The starting design was an 87-residue helical minibinder directed at a bacterial 6-carboxy-5,6,7,8-tetrahydropterin synthase.

Target sequence: MKLAKTYNFDAAHKLPDHESVHGHSYEVEIMLESHESGDYVVPMDEMDEVVKAAIAQVNNIYLNSIMKMPTMENIARWFWRELEDLPLVQITILRPSLKMRCIYDGKEKAPQ

Starting binder sequence: SFDRPAQTFKRLTKEAVRLVAEGASDRDIGKVMWRIIMMGKIYGFDKLVAYLSNSKDPEDREAAKQAIELVRELGPLGKQWYKDVVQ

Structure prediction before any mutation:
Amino acid sequence: MKLAKTYNFDAAHKLPDHESVHGHSYEVEIMLESHESGDYVVPMDEMDEVVKAAIAQVNNIYLNSIMKMPTMENIARWFWRELEDLPLVQITILRPSLKMRCIYDGKEKAPQ
Amino acid sequence: SFDRPAQTFKRLTKEAVRLVAEGASDRDIGKVMWRIIMMGKIYGFDKLVAYLSNSKDPEDREAAKQAIELVRELGPLGKQWYKDVVQ
Repeated sequence: MKLAKTYNFDAAHKLPDHESVHGHSYEVEIMLESHESGDYVVPMDEMDEVVKAAIAQVNNIYLNSIMKMPTMENIARWFWRELEDLPLVQITILRPSLKMRCIYDGKEKAPQ
Repeated sequence: SFDRPAQTFKRLTKEAVRLVAEGASDRDIGKVMWRIIMMGKIYGFDKLVAYLSNSKDPEDREAAKQAIELVRELGPLGKQWYKDVVQ
């Protein structure tokens, strides 16, 4: 059984291609999975408690202060690490203004 | 399988032990302690400890003992971190 919930945050960043800081609205979809028979994948209150603490660390902040290169891909990797407490199977980062999403399932080659 | 959450719980426990040994700030230790507490709420603290305690891997058994001590001594730091960040 999979359960997904979307959260919102606003943050600013500076990327090398631009001279100035820009603010954006983001959506983050958190997808959890359980193979156990039960009433919940994770109870919503406990899911929200974990995810709200992650959101509180990025909401209304300058992302370059917590990650070197705040691309959608690296924001997804940051949430993946931050939410390892949950039975996490996918993160989706969406920028509504761009209609662009980054979908991340934790599977990639280690840096060489 | 319960092994994946048990290994995450072990990793967080070892991280907290390392941060304490390095003299890290209460804020850094508190963040990791809060994550340990939340795993206990989500998966059952007693279940995570029992799983690691019954392992053939001596590092798993040591992590179970460390987690018990950490929660007893530093659990309030984790609760304080959550209040400071979210509230």

All structures and binding outcomes described here were computed, and none was measured. Binder helix 2 supplied most of the interface, laying W34, M38 and I42 across target V42, E49, V50 and A53, while its R35, M39 and Y43 met the target loop around D85. Helix 1 approached the same loop at E84, and helix 4 rested on target A53. Each mutant was built on the best design so far, the incumbent, and compared with it.

The first mutant combined R35A and V85L. R35 had formed a salt bridge with target D85 and a hydrogen bond to the backbone of target R81, whereas V85, in helix 4, only grazed target A53, A56 and Q57. Predicted affinity decreased. The complex could not be modelled reliably; loss of the arginine's polar contacts was a plausible cause, although the mutations were not separated.

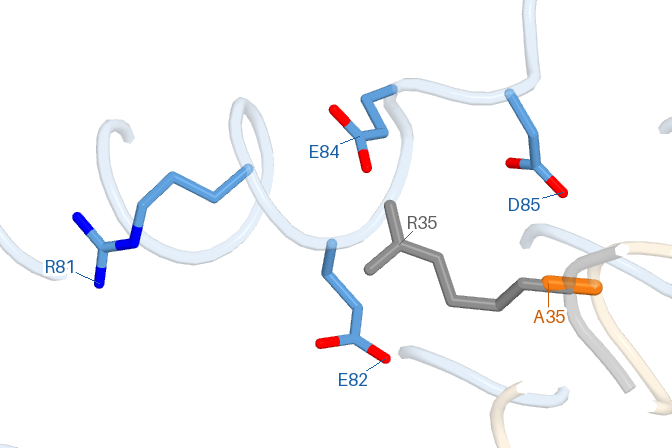
Binder R35A near target R81, E82, E84 and D85, with the old side chain in gray, the new one in orange and target residues in blue. Dashes in these pictures mark polar contacts in a single prediction; the description keeps to bonds found in a majority of the models.

T8N and E69R were introduced together. T8, in helix 1, had rested against target E84, and E69, in helix 4, had no persistent target contact. The mutant was superior by the score and became the incumbent. N8 hydrogen-bonded to target D85, R69 remained unengaged, and binder R4 lost its bond to the backbone of target L88. An amide donor may have suited the acidic loop, but the more positive net charge from E69R could also have contributed.

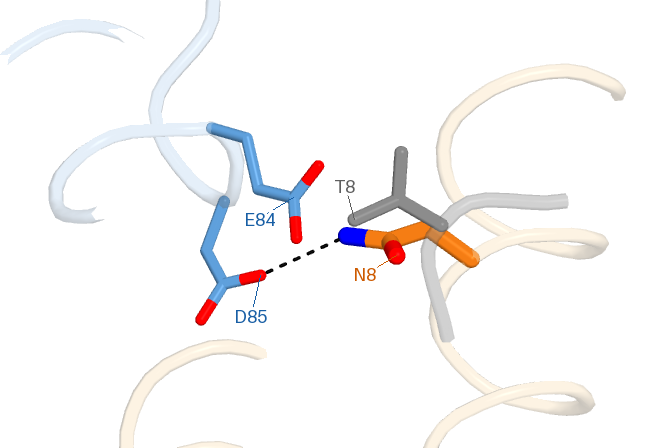
Binder T8N beside target E84 and D85.

V86M replaced a helix 4 valine that lay against target A53. Predicted affinity was essentially unchanged, and the incumbent was retained. The longer methionine reached target K52, while binder N8 lost its bond to target D85, suggesting an even exchange of contacts.

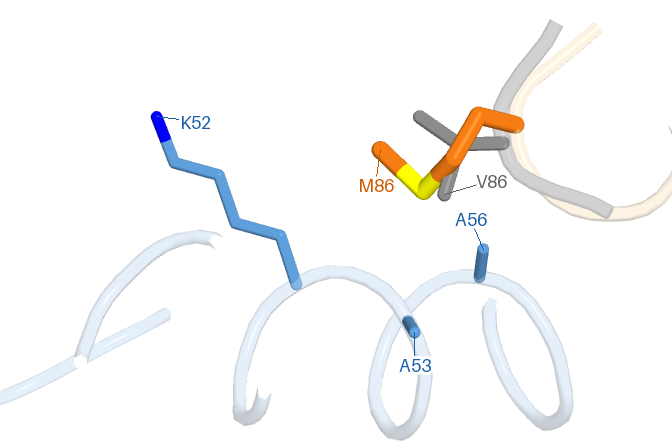
Binder V86M with target K52, A53 and A56.

The next mutant carried R4H, R11K and Y43T. R4 had brushed target L88, R11 had paired with target E84, and Y43 had hydrogen-bonded to the backbone of target D85. Predicted affinity decreased sharply, and no dependable binding geometry emerged. Threonine was probably too short to replace the tyrosine's bond, and lysine may have substituted poorly for arginine.

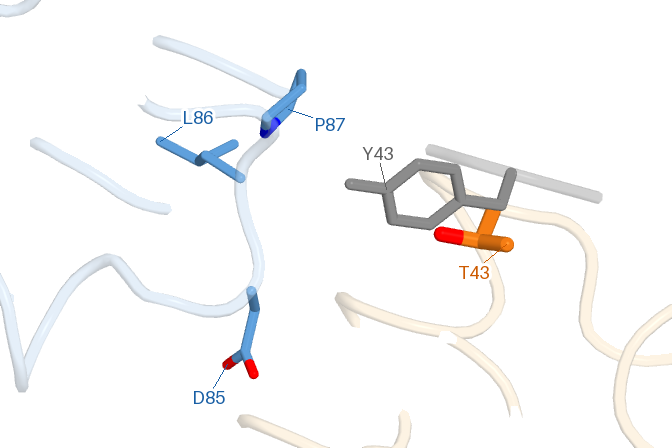
Binder Y43T at target D85, L86 and P87.

M38F altered a methionine seated against target E46, E49 and V50. This mutant was markedly inferior by the score. Its placement was uncertain, but the single substitution suggested that the site accommodated a slender, flexible hydrophobic chain much better than a rigid ring.

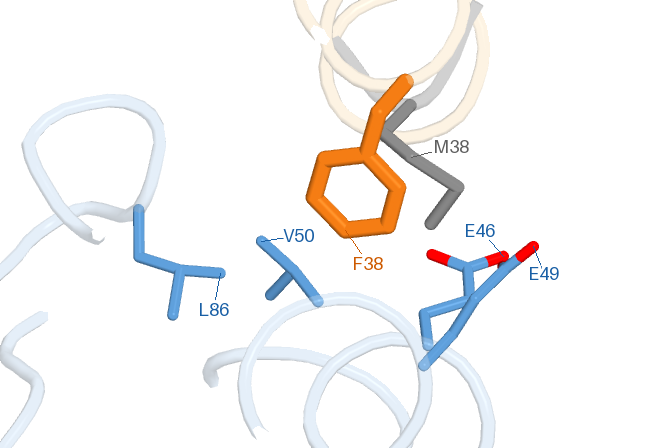
Binder M38F among target E46, E49, V50 and L86.

In K41V, the helix 2 lysine that formed a salt bridge with target E49 became valine. Predicted affinity decreased. V41 touched target E46, and binder M38 lost its contact with target E49. A short, neutral side chain probably complemented this acidic patch less well than a long, positive one.

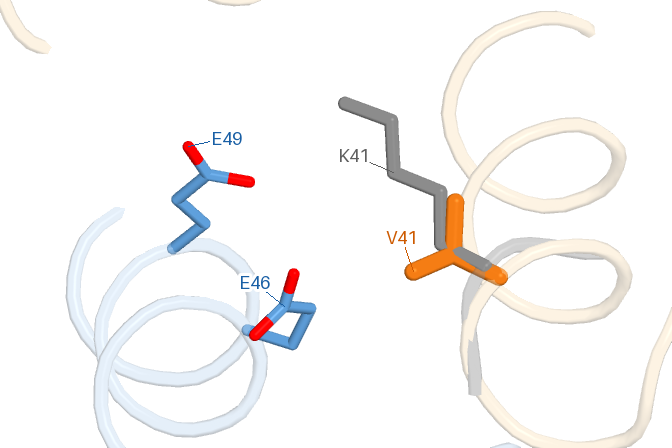
Binder K41V opposite target E46 and E49.

W34H exchanged a tryptophan that covered target V50 and A53 for histidine. A large increase in predicted affinity followed, and the mutation was carried forward. H34 hydrogen-bonded to target E49, which gave up its salt bridge with binder K41. The smaller, polar ring appeared to suit the neighbouring carboxylate well enough to outweigh both that loss and the tryptophan's packing.

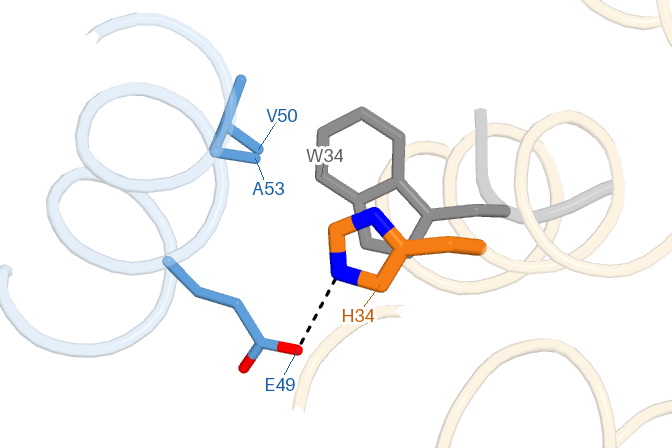
Binder W34H with target E49, V50 and A53.

R4H, V85M and V86M were then combined. The original residues made only glancing contacts: R4 with target E84, V85 with target A53 and A56, and V86 with target K52 and A53. Predicted affinity increased, and all three mutations entered the incumbent. M85 lay against target A56 and Q57 and M86 against target K52, while H4 had no lasting partner. The methionines' longer reach along the target helix was a likely reason, although no mutation could be credited individually and V86M alone had earlier been neutral.

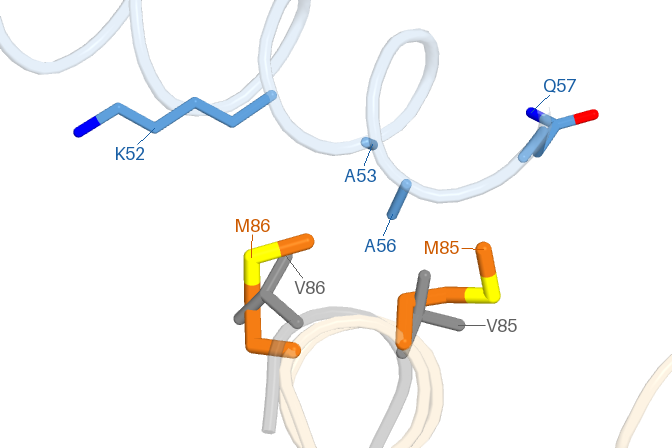
Binder V85M and V86M along target K52, A53, A56 and Q57.

K41R replaced a lysine that by now leaned on target E46. The mutant was comparable by the score and was not adopted. R41 kept that contact and added salt bridges to target E46 and E49. These did not translate into a gain, so positive charge here may have mattered more than any particular ion pair.

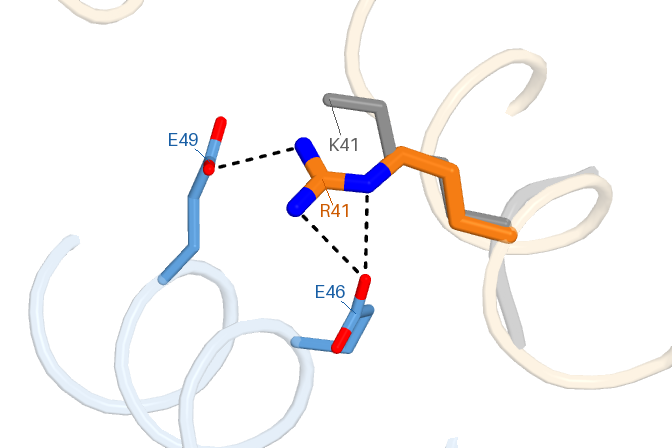
Binder K41R opposite target E46 and E49.

Another mutant comprised K31R, M38Q and Y82I. K31, in helix 2, had formed a salt bridge with target E82, M38 had contacted target E46, E49 and V50, and Y82, in helix 4, had covered target E49 and A53. Predicted affinity decreased greatly. The binding mode was unresolved, but a more polar residue at 38 and a smaller one at 82 could both have eroded packing on the target helix.

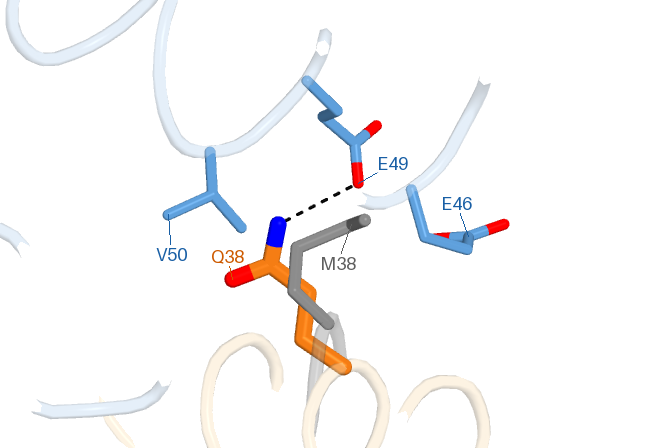
Binder M38Q near target E46, E49 and V50.

M38R and K41R placed arginines where M38 had met target E46, E49 and V50 and K41 had met target E46. By the score, the pair was far inferior, and no trustworthy model of the complex was obtained. Because K41R alone had been neutral in the same incumbent, M38R was the likely cause. Despite the nearby glutamates, position 38 seemed to require nonpolar packing more than a complementary charge.

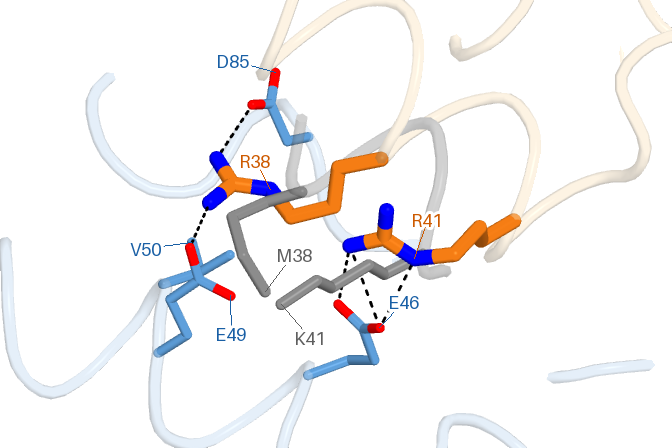
Binder M38R and K41R with target E46, E49, V50 and D85.

R11F, K31R and I42V were tested jointly. R11 and K31 had formed salt bridges with target E84 and E82, respectively, and I42 had sat against target V42 and E46. Predicted affinity decreased steeply. F11 made no stable contact, R31 preserved the bridge to E82, and the binder's new valine touched target V42 and L86. Loss of the E84 ion pair was the most apparent explanation, though altered packing at position 42 may have added to it.

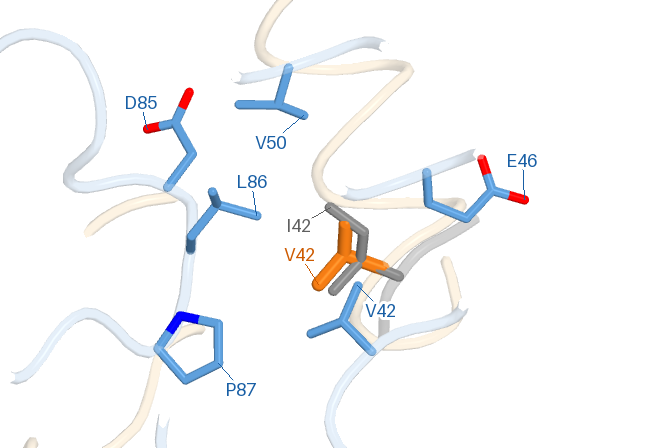
Binder I42V with target V42, E46, V50, D85, L86 and P87.

L12M was paired with K41Y. L12, in helix 1, had skimmed target D85, and K41 had rested on target E46. The result was strongly inferior by the score. M12 remained peripheral and Y41 still touched E46; binder K31 gained a hydrogen bond to target Q57, while binder N8 lost its bond to target D85. That loss and the removal of positive charge at 41 were both possible causes.

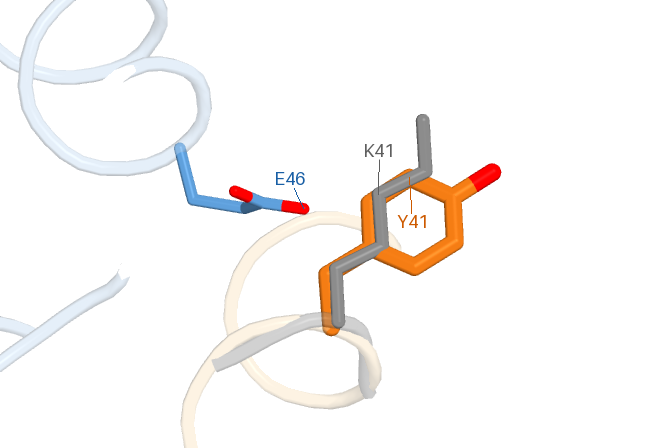
Binder K41Y beside target E46.

L12H, M38N and W81Y changed the leucine bordering target D85, the methionine on target E46, E49 and V50, and a helix 4 tryptophan on target A53. Predicted affinity decreased. H12 hydrogen-bonded to target D85, binder Y43 added packing there, and binder N8 switched its bond from D85 to the backbone of target E84. However, N38 retained only target V50, and Y81 scarcely reached target Q57. Reduced packing on the helix probably outweighed the additions at the loop.

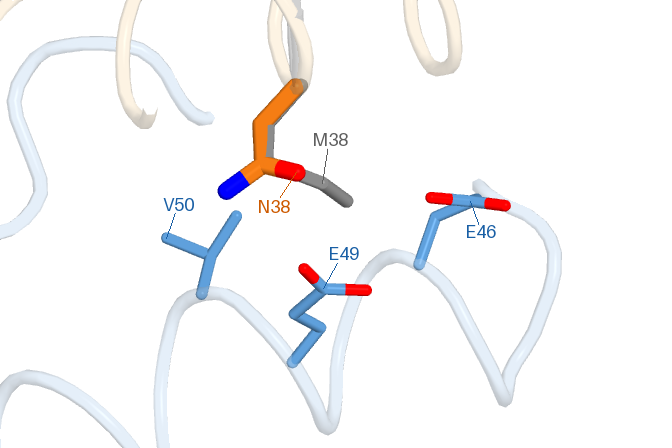
Binder M38N near target E46, E49 and V50.

R35L and Y43L substituted leucine for an arginine that bridged target E84 and D85 and a tyrosine bonded to the D85 backbone. There was a large decrease in predicted affinity, and the binder could not be positioned with confidence. Leucine side chains form neither interaction, so the acidic loop presumably lost two polar partners.

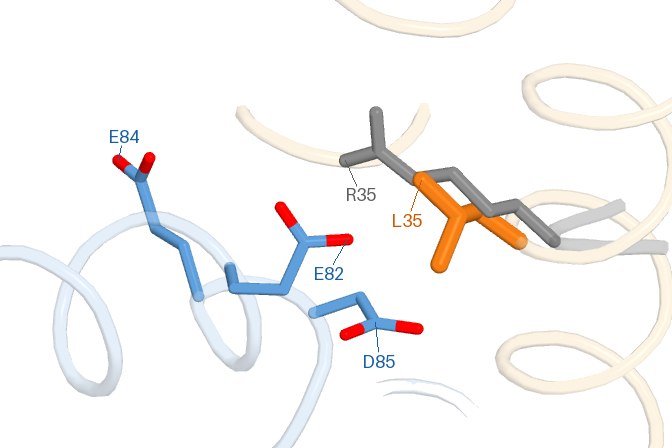
Binder R35L facing target E82, E84 and D85.

M86E replaced the methionine lying against target K52. The mutant was inferior by the score. E86 formed no persistent contact, despite the potential for an ion pair. The glutamate may have preferred solvent, whereas methionine could pack along the lysine's aliphatic stem.

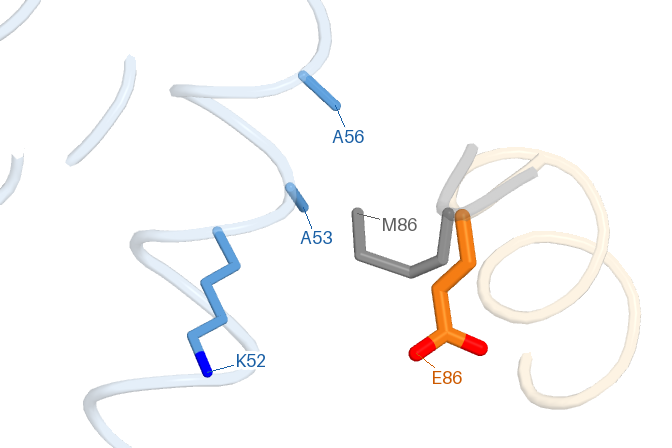
Binder M86E with target K52, A53 and A56.

The best design overall carried R4H, T8N, W34H, E69R, V85M and V86M. It was far superior to the starting design by the score, and its interface was predicted with confidence.

Final binder sequence: SFDHPAQNFKRLTKEAVRLVAEGASDRDIGKVMHRIIMMGKIYGFDKLVAYLSNSKDPEDREAAKQAIRLVRELGPLGKQWYKDMMQ

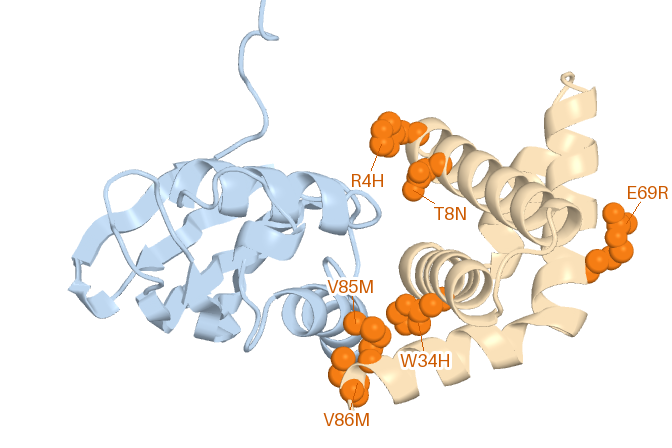
The final complex, with the target in pale blue, the binder in pale orange and side chains that differ from the start as orange spheres.

The predictions favored a binder that met the target's acidic E82, E84 and D85 with positive charges (K31, R11 and R35) and hydrogen-bond donors (N8 and Y43), with M39 packed alongside. Mutants that replaced R11, R35 or Y43 were always inferior, although each also carried another change. Against the target helix, the clearest preferences were a small polar ring, histidine, at binder position 34 to engage target E49, a flexible methionine at 38, and lysine or arginine at 41. Binder I42, W81 and Y82 supplied further packing, which methionines at 85 and 86 extended to target K52, A56 and Q57. The predictions argued against aromatic, polar or charged replacements at 38, neutral residues at 41, glutamate at 86, and removal of the polar side chains that engaged the acidic loop.